# Side-chain edits in a minibinder against an actinomycete phosphomevalonate kinase

Target, phosphomevalonate kinase from Actinomycetes (possibly a single domain): MLPHIALVGSARSGKDTVAQHLLTRYGYVRVALADPVRDALLIINPLVATTTGEVGRLAELVAAHGWEEVKTLVPEARRLMQVLGTDVVRALIDPDAWVRIAIRTAEKHHAAGQPVVVSDVRYPNEADAFRTHGYLLVRITRPGHRSDDAHSSETTHHTIDCDVELTNTTVTALTAQVDQLIAQHEHA

Starting binder, 64 residues: MKEFEKKLTEEKADELLSILRMLLEAAENVPEGELSEEQDEFREEIIEGLREGIRKIEEIKRRR

Computed backbone of the complex, before any changes:
Amino acid sequence: MLPHIALVGSARSGKDTVAQHLLTRYGYVRVALADPVRDALLIINPLVATTTGEVGRLAELVAAHGWEEVKTLVPEARRLMQVLGTDVVRALIDPDAWVRIAIRTAEKHHAAGQPVVVSDVRYPNEADAFRTHGYLLVRITRPGHRSDDAHSSETTHHTIDCDVELTNTTVTALTAQVDQLIAQHEHA
Amino acid sequence: MKEFEKKLTEEKADELLSILRMLLEAAENVPEGELSEEQDEFREEIIEGLREGIRKIEEIKRRR
């Protein structure tokens, strides 16, 4: 039985490398807490500006470039994600709204027998929710790396207690640690 | 909530309201037939959340 895993760490700490390794080597499915926020923004489909000053509909830009490129090409998209996801819904309405949706999605995968990796746990209530669902909380750190983003989504994760810590020095060393982690939890 | 209220400057509140009002207008004007039934139900939840967020920020500003 492969463990369900929730990843904690700064931007560029290596979370994507770990998640991708789990997907390709072990057949994991990725679930993201940001997914319902992204879905909400695509439904709203606001006009946004690119770094070059062009104006377009968010859903059109995402269809052309993908979300990862849009975060760079359209700085406003990151701001909209932070505002809708954290500053308004989490802070003013319900801190559990987004994680409840993510857990519902994850539970569909559990019912299908698929191991899940959650790639973007950032707040203690999110970590607690996944821990309650039997997830292994895994922190990824990169020596000498610091995030310059002051938004709470990038600073609060340091307070989360994790079950395991992986250290990102090289891709090979990081993925070897993932393999060791899986071996420790897969046996019967 | 109270910690967020203490940190919310008037300038930040105005900025958040500007963003939320723009998002609300966009959500309210999604063309008919563009969304599945499930997506339209989510759109309704989004609209409700945006209105609640606006009301809460307006209340915070009024109390200042």

The site was a largely helical, hydrophobic surface. The binder's helix 1 lay against target Ala91 and Leu92, and helix 2 ran from target Arg79, Val83 and Val88 across to Ile44 and Pro46. Helix 3 spanned target Ala40, Ile43 and Ile93. All structures and effects described here were predicted, and none came from a binding measurement. Each candidate was built on the best design so far, called the working design, and compared with it.

## Helix 1 and the face of helix 2

The first candidate changed binder Phe4 to Tyr in helix 1, and predicted binding improved. The ring still lay against target Ala91 and Leu92 and now also reached Asp87. The added hydroxyl plausibly suited this border between nonpolar and polar surface. Tyr4 entered the working design.

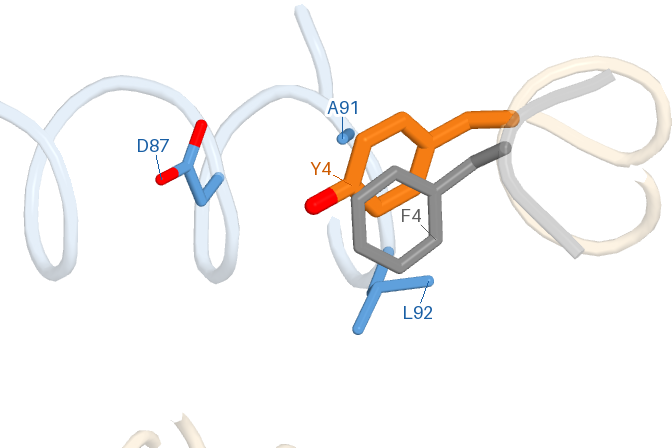
Phe4 to Tyr beside target Asp87, Ala91 and Leu92, with the old side chain gray, the new one orange and target residues blue. Throughout, dashed lines are the polar contacts of just the one model drawn; a bond that most other predictions lack is treated as absent in the text.

The computed outcome for Glu15 to Leu, Leu20 to Phe and Leu23 to Tyr, all in helix 2, was a large loss. Glu15 had formed a salt bridge with target Arg79, Leu20 had touched Val88, and Leu23 had touched Ile44 and Pro46. The candidate could not be placed reliably on the target. Either the missing charge or crowding by the rings could have been responsible.

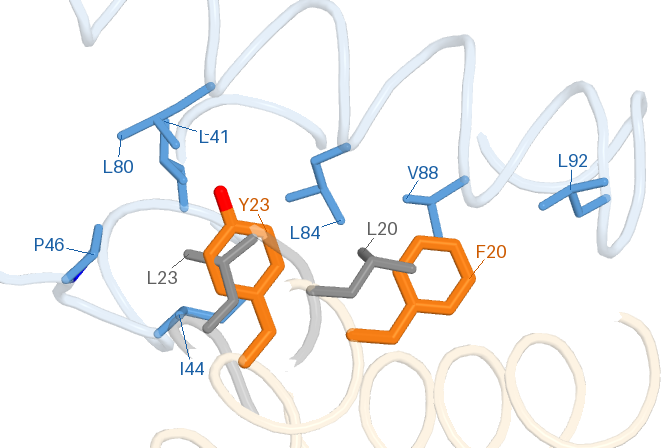
Leu23 to Tyr and Leu20 to Phe, with target residues including Ile44, Pro46, Leu80 and Val88.

Together, Ile19 to Leu in helix 2 and Leu50 to Ile and Glu52 to Asp in helix 3 made the predicted interaction far weaker. Ile19 had rested on target Val83 and Glu52 on Ile93, while Leu50 had grazed Ile44 and Leu84. No dependable binding geometry emerged. These edits preserved chemical character, so branching or length may have mattered.

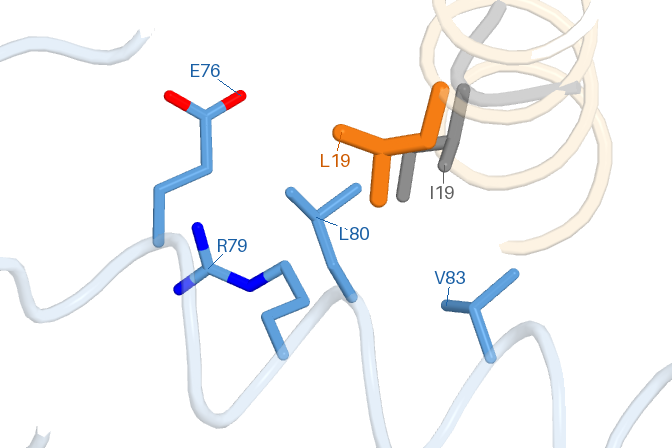
Ile19 to Leu beside target Glu76, Arg79, Leu80 and Val83.

Tyr4 to Asn, Ile19 to Val and Leu20 to Glu left a much weaker binder in the model. Asn4 held none of the ring's contacts with target Asp87, Ala91 and Leu92. Val19 still met target Val83 and Glu20 still met Val88, though the latter put a charge against nonpolar surface. Elsewhere, helix 2 lost packing on target Pro46, and new contacts with Ile44 and Trp98 evidently did not compensate.

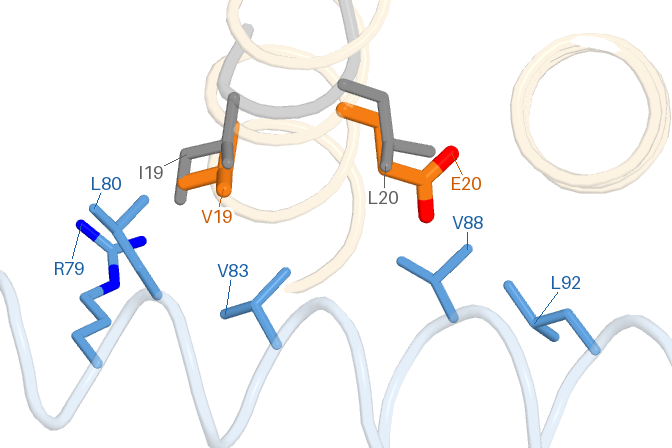
Ile19 to Val and Leu20 to Glu, with target Arg79, Leu80, Val83, Val88 and Leu92.

With Leu16 to Trp, Leu35 to Lys and Glu38 to Gly swapped in, the design ended up a far weaker predicted binder. In helix 2, Trp16 kept target Val83 and reached Asp87, while binder Tyr4 lost Asp87, suggesting competition for space. The faint contacts of loop residue 35 with target Ile43 and of residue 38 with Lys108 disappeared. Glycine may also have loosened helix 3.

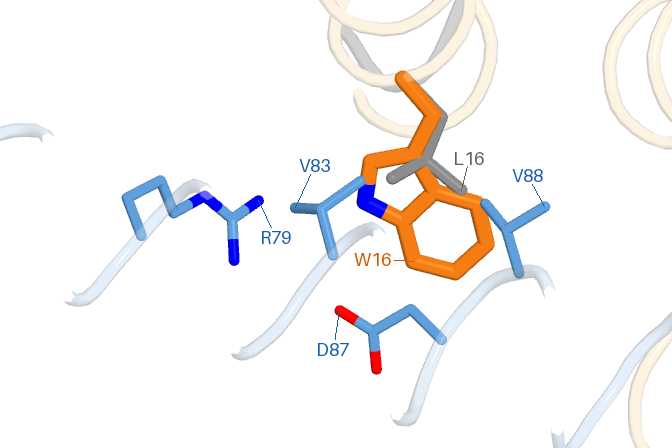
Leu16 to Trp beside target Arg79, Val83, Asp87 and Val88.

## Helix 3, the loop and outlying positions

With Ala26 to Lys, Val30 to Ile and Gly49 to Phe, the candidate ranked above the working design in predicted binding. Gly49, in helix 3, had only brushed target Ile93, whereas Phe49 nestled against Val89, Ala97, Trp98 and Ile101. In the loop, Ile30 settled onto target Ile43, and in helix 2, Lys26 kept Ile44 but gave up Pro46. Binder Glu45 gained a salt bridge with target Arg104, although binder Ile46 left Ile43 and Ile44. Filling a hydrophobic hollow with the ring was a plausible source of the gain, but no candidate isolated it. All three edits were carried forward.

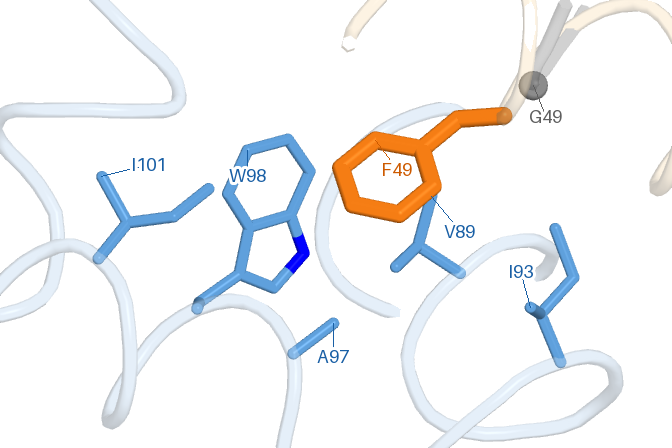
Gly49 to Phe among target Val89, Ile93, Ala97, Trp98 and Ile101.

For Lys6 to Glu in helix 1, predicted binding held about level. Neither side chain made lasting contact with the target, which probably explained why reversing the charge mattered so little. The working design kept Lys6.

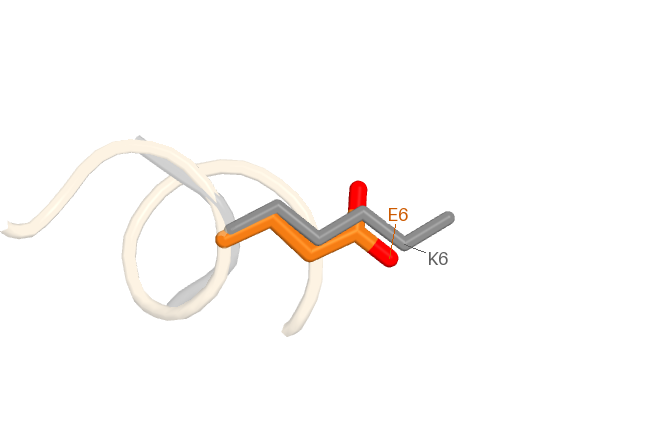
Lys6 to Glu, with no target residue near enough to be drawn.

The modelled result of Met22 to Gln, Glu45 to Asp and Ile46 to Phe was a steep loss. Met22 had covered target Pro46, Glu45 had paired with Arg104, and Ile46 had sat against Ala40 and Trp98. The candidate found no convincing placement. A more polar residue 22, a shorter acid and a bulkier residue 46 were all possible causes.

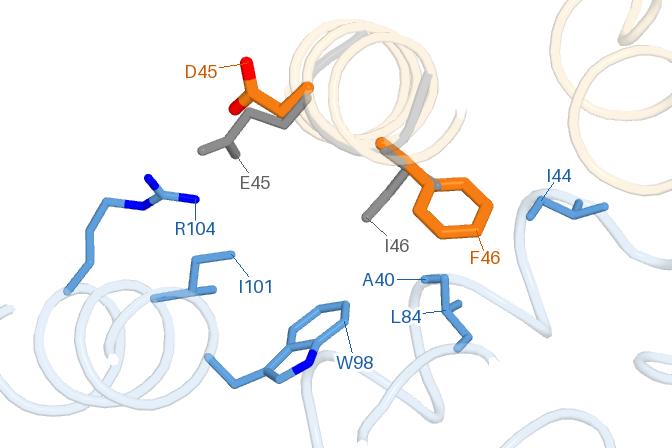
Ile46 to Phe and Glu45 to Asp, overlaid on the earlier design's pose, with target residues including Ala40, Trp98 and Arg104.

Leu20 to Tyr, Gln39 to Leu and Gly53 to Met made the computed interaction much weaker. Leu20 had contacted target Val88, and in helix 3, Gln39 had contacted Ile43 while Gly53 skimmed Val88 and Ile93. The bound arrangement became uncertain. Enlarging two residues that both faced target Val88 may have prevented close approach.

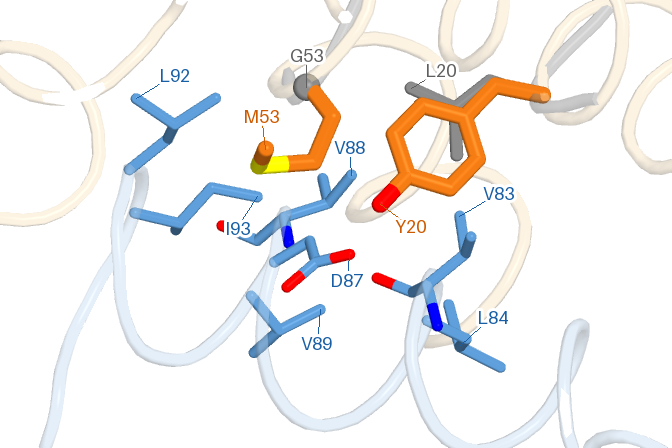
Leu20 to Tyr and Gly53 to Met, overlaid on the earlier design's pose, with target residues including Leu84, Val88, Leu92 and Ile93.

Glu34 to Ala left a binder predicted to be about as good. This loop position had no persistent target contact before or after, so its charge appeared dispensable. The edit was not adopted.

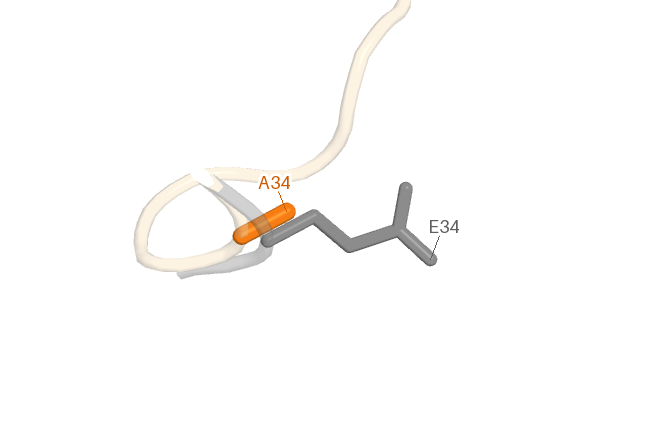
Glu34 to Ala, with no target residue close enough to appear.

After Met1 to Gln, Lys26 to Pro and Ile46 to Leu, the candidate was expected to bind much like the working design. Gln1 only grazed target Ala91, where methionine had covered Ala91 and Leu92, and Pro26 retained Ile44. Leu46 kept target Ala40 and traded Trp98 for Ile44. Binder Leu23 regained target Pro46 as Leu35 lost Ile43. Small gains and losses may have cancelled, and the working design stayed unchanged.

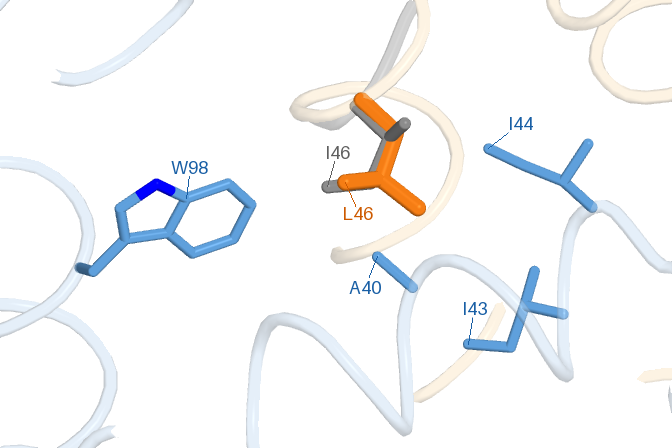
Ile46 to Leu beside target Ala40, Ile43, Ile44 and Trp98.

With Glu5 to Asp, Ala27 to Arg and Arg43 to Leu, the candidate fell below the working design in predicted binding. Residues 5 and 27 lost their marginal contacts with target Leu92 and Ile44, respectively, while binder Leu43 stayed on target Ile43. The clearer losses were indirect. Binder Met1 left target Ala91, Gln39 left Ile43, and Tyr4 lost a hydrogen bond to the Asp87 backbone that the working design had by then acquired.

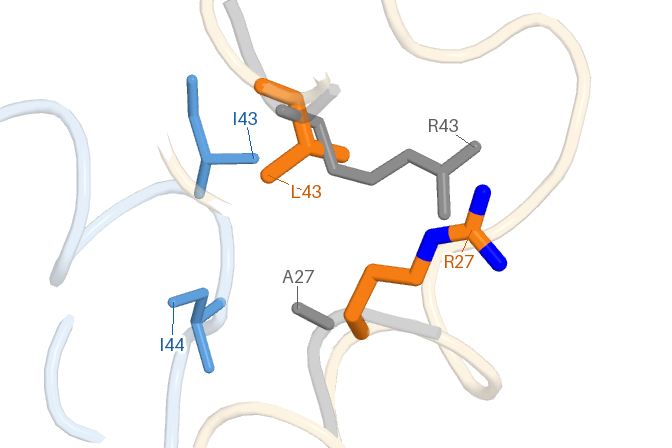
Arg43 to Leu and Ala27 to Arg beside target Ile43 and Ile44.

## Helix 3 positions 42, 46 and 52 and their surroundings

For Tyr4 to Val, Leu16 to Ile and Phe42 to Trp, predicted binding worsened sharply. Val4 lost both the hydrogen bond to target Asp87 and the packing on Ala91 and Leu92, while Ile16 stayed on Val83. Trp42 kept the phenylalanine's contacts with target Pro36, Asp39, Ala40, Ile43 and Ile101 and added Trp98, but binder Ile46 lost Trp98. The larger ring may simply have displaced its neighbour, and the smaller residue 4 was also suspect.

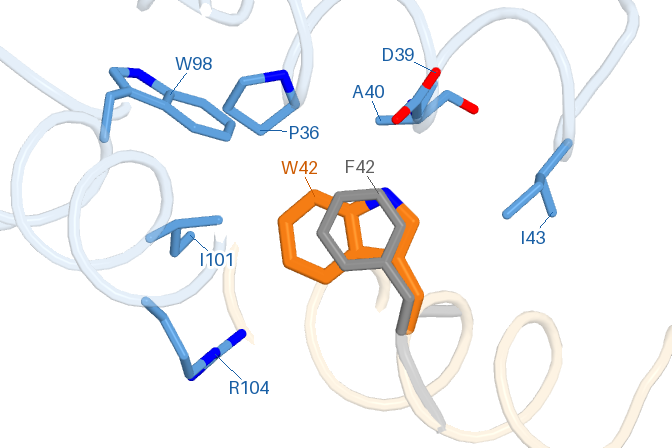
Phe42 to Trp among target Pro36, Asp39, Ala40, Ile43, Trp98, Ile101 and Arg104.

The predicted outcome for Glu5 to Met, Leu16 to Met and Ile46 to Ala was a heavy loss. Glu5 had scarcely met target Leu92, but Leu16 had rested on Val83 and Ile46 on Ala40 and Trp98. No trustworthy pose was obtained. Alanine could have left a gap at position 46, although its effect was not separated from that of the methionines.

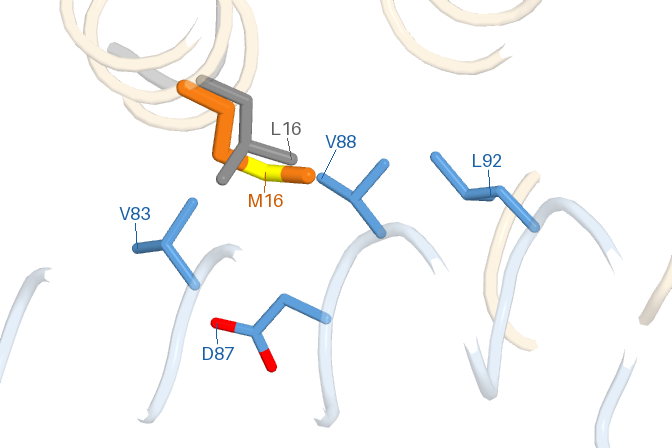
Leu16 to Met beside target Val83, Asp87, Val88 and Leu92.

On its own, Phe42 to Met made the modelled interaction far weaker. Methionine kept target Pro36 and Ile43 but lost Asp39, Ala40 and Ile101. The binder shifted on the site, and its Ile46 left target Trp98. Hydrophobicity alone apparently could not replace a broad, rigid ring.

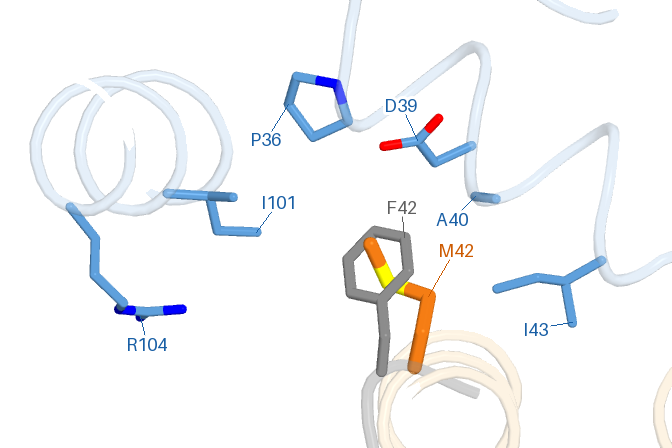
Phe42 to Met among target Pro36, Asp39, Ala40, Ile43, Ile101 and Arg104.

Ile46 to Lys left a far poorer predicted binder. Isoleucine had fitted against target Ala40 and Trp98, and with lysine no reliable complex emerged. The likely cost was burying a charge in a nonpolar part of the site.

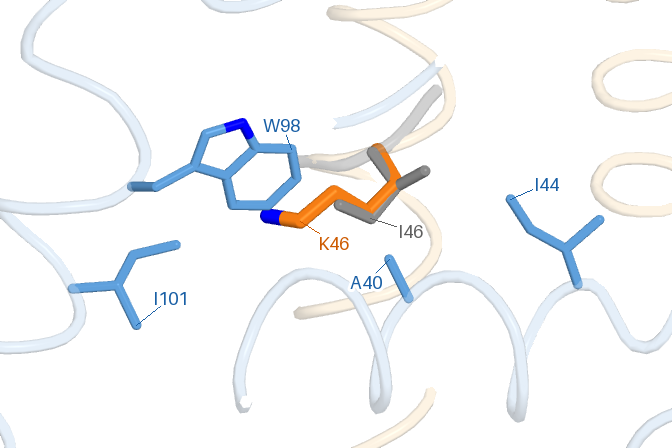
Ile46 to Lys beside target Ala40, Ile44, Trp98 and Ile101.

With Phe42 to Thr swapped in, the design was expected to bind much more weakly. Of the target residues the ring had covered, threonine reached only Ile43. Binder Tyr4 also lost its hydrogen bond, and binder Arg43 and Ile46 lost packing. As with methionine, the wider losses suggested that Phe42 helped seat the whole binder.

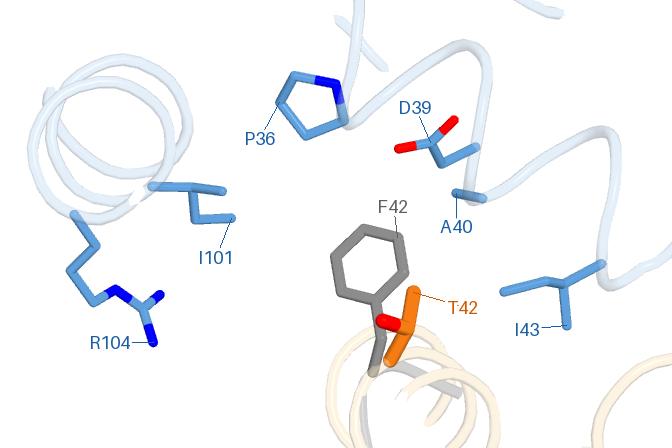
Phe42 to Thr among target Pro36, Asp39, Ala40, Ile43, Ile101 and Arg104.

With Glu52 to Trp, the candidate ranked far below the working design in predicted binding. Both side chains lay on target Ile93, and the only contact lost was between binder Met1 and target Ala91. The contacts did not explain so large a drop.

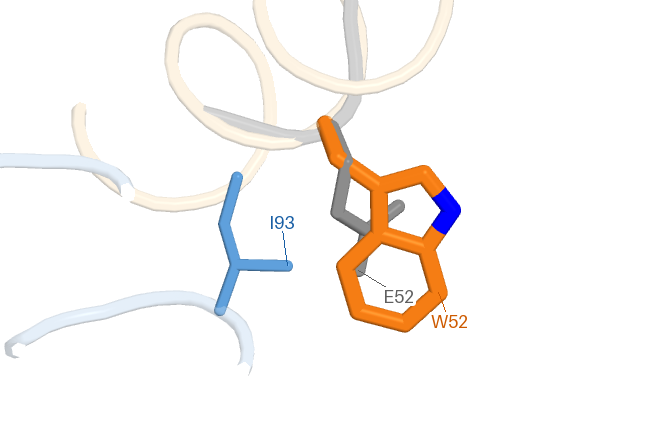
Glu52 to Trp beside target Ile93.

## The resulting complex

The best design overall carried Phe4 to Tyr, Ala26 to Lys, Val30 to Ile and Gly49 to Phe. It was predicted to bind far better than the starting design, with a confidently modelled interface.

Final sequence: MKEYEKKLTEEKADELLSILRMLLEKAENIPEGELSEEQDEFREEIIEFLREGIRKIEEIKRRR

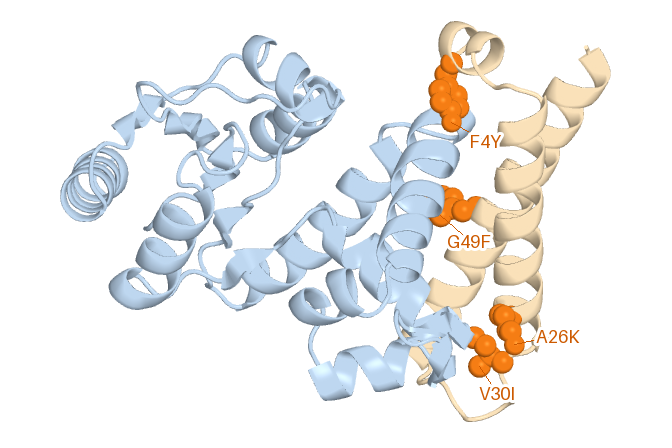
The whole final complex, with the target pale blue, the binder pale orange and the side chains that differ from the start as orange spheres.

## What the target asks of a binder

The predictions favored a hydrophobic face on helix 3. Phe42, spread over target Pro36, Ala40, Ile43 and Ile101, was the best-supported requirement, since neither methionine nor threonine could replace it. Position 46 suited a branched aliphatic residue, isoleucine or apparently leucine, and did not accept lysine. Phe49, against target Val89 and Trp98, was favored as part of a combined edit. At the other end, tyrosine at position 4 was preferred to phenylalanine, covering target Ala91 and Leu92 and ultimately hydrogen bonding to the Asp87 backbone.

Along helix 2, the predictions supported keeping Leu16, Ile19, Leu20 and Leu23 against target Val83, Val88 and Ile44, although these positions were changed only in combination. Around the rim, binder Lys12, Glu15, Glu38 and Glu45 formed salt bridges with target Asp87, Arg79, Lys108 and Arg104, respectively, whose individual worth was not tested. Binder positions 6 and 34 tolerated the changes tried.

The predictions argued against burying charge, shrinking the ring at position 42 and placing tryptophan at position 52. Less certainly, they also disfavored small residues at position 4 and extra bulk facing target Val83 and Val88.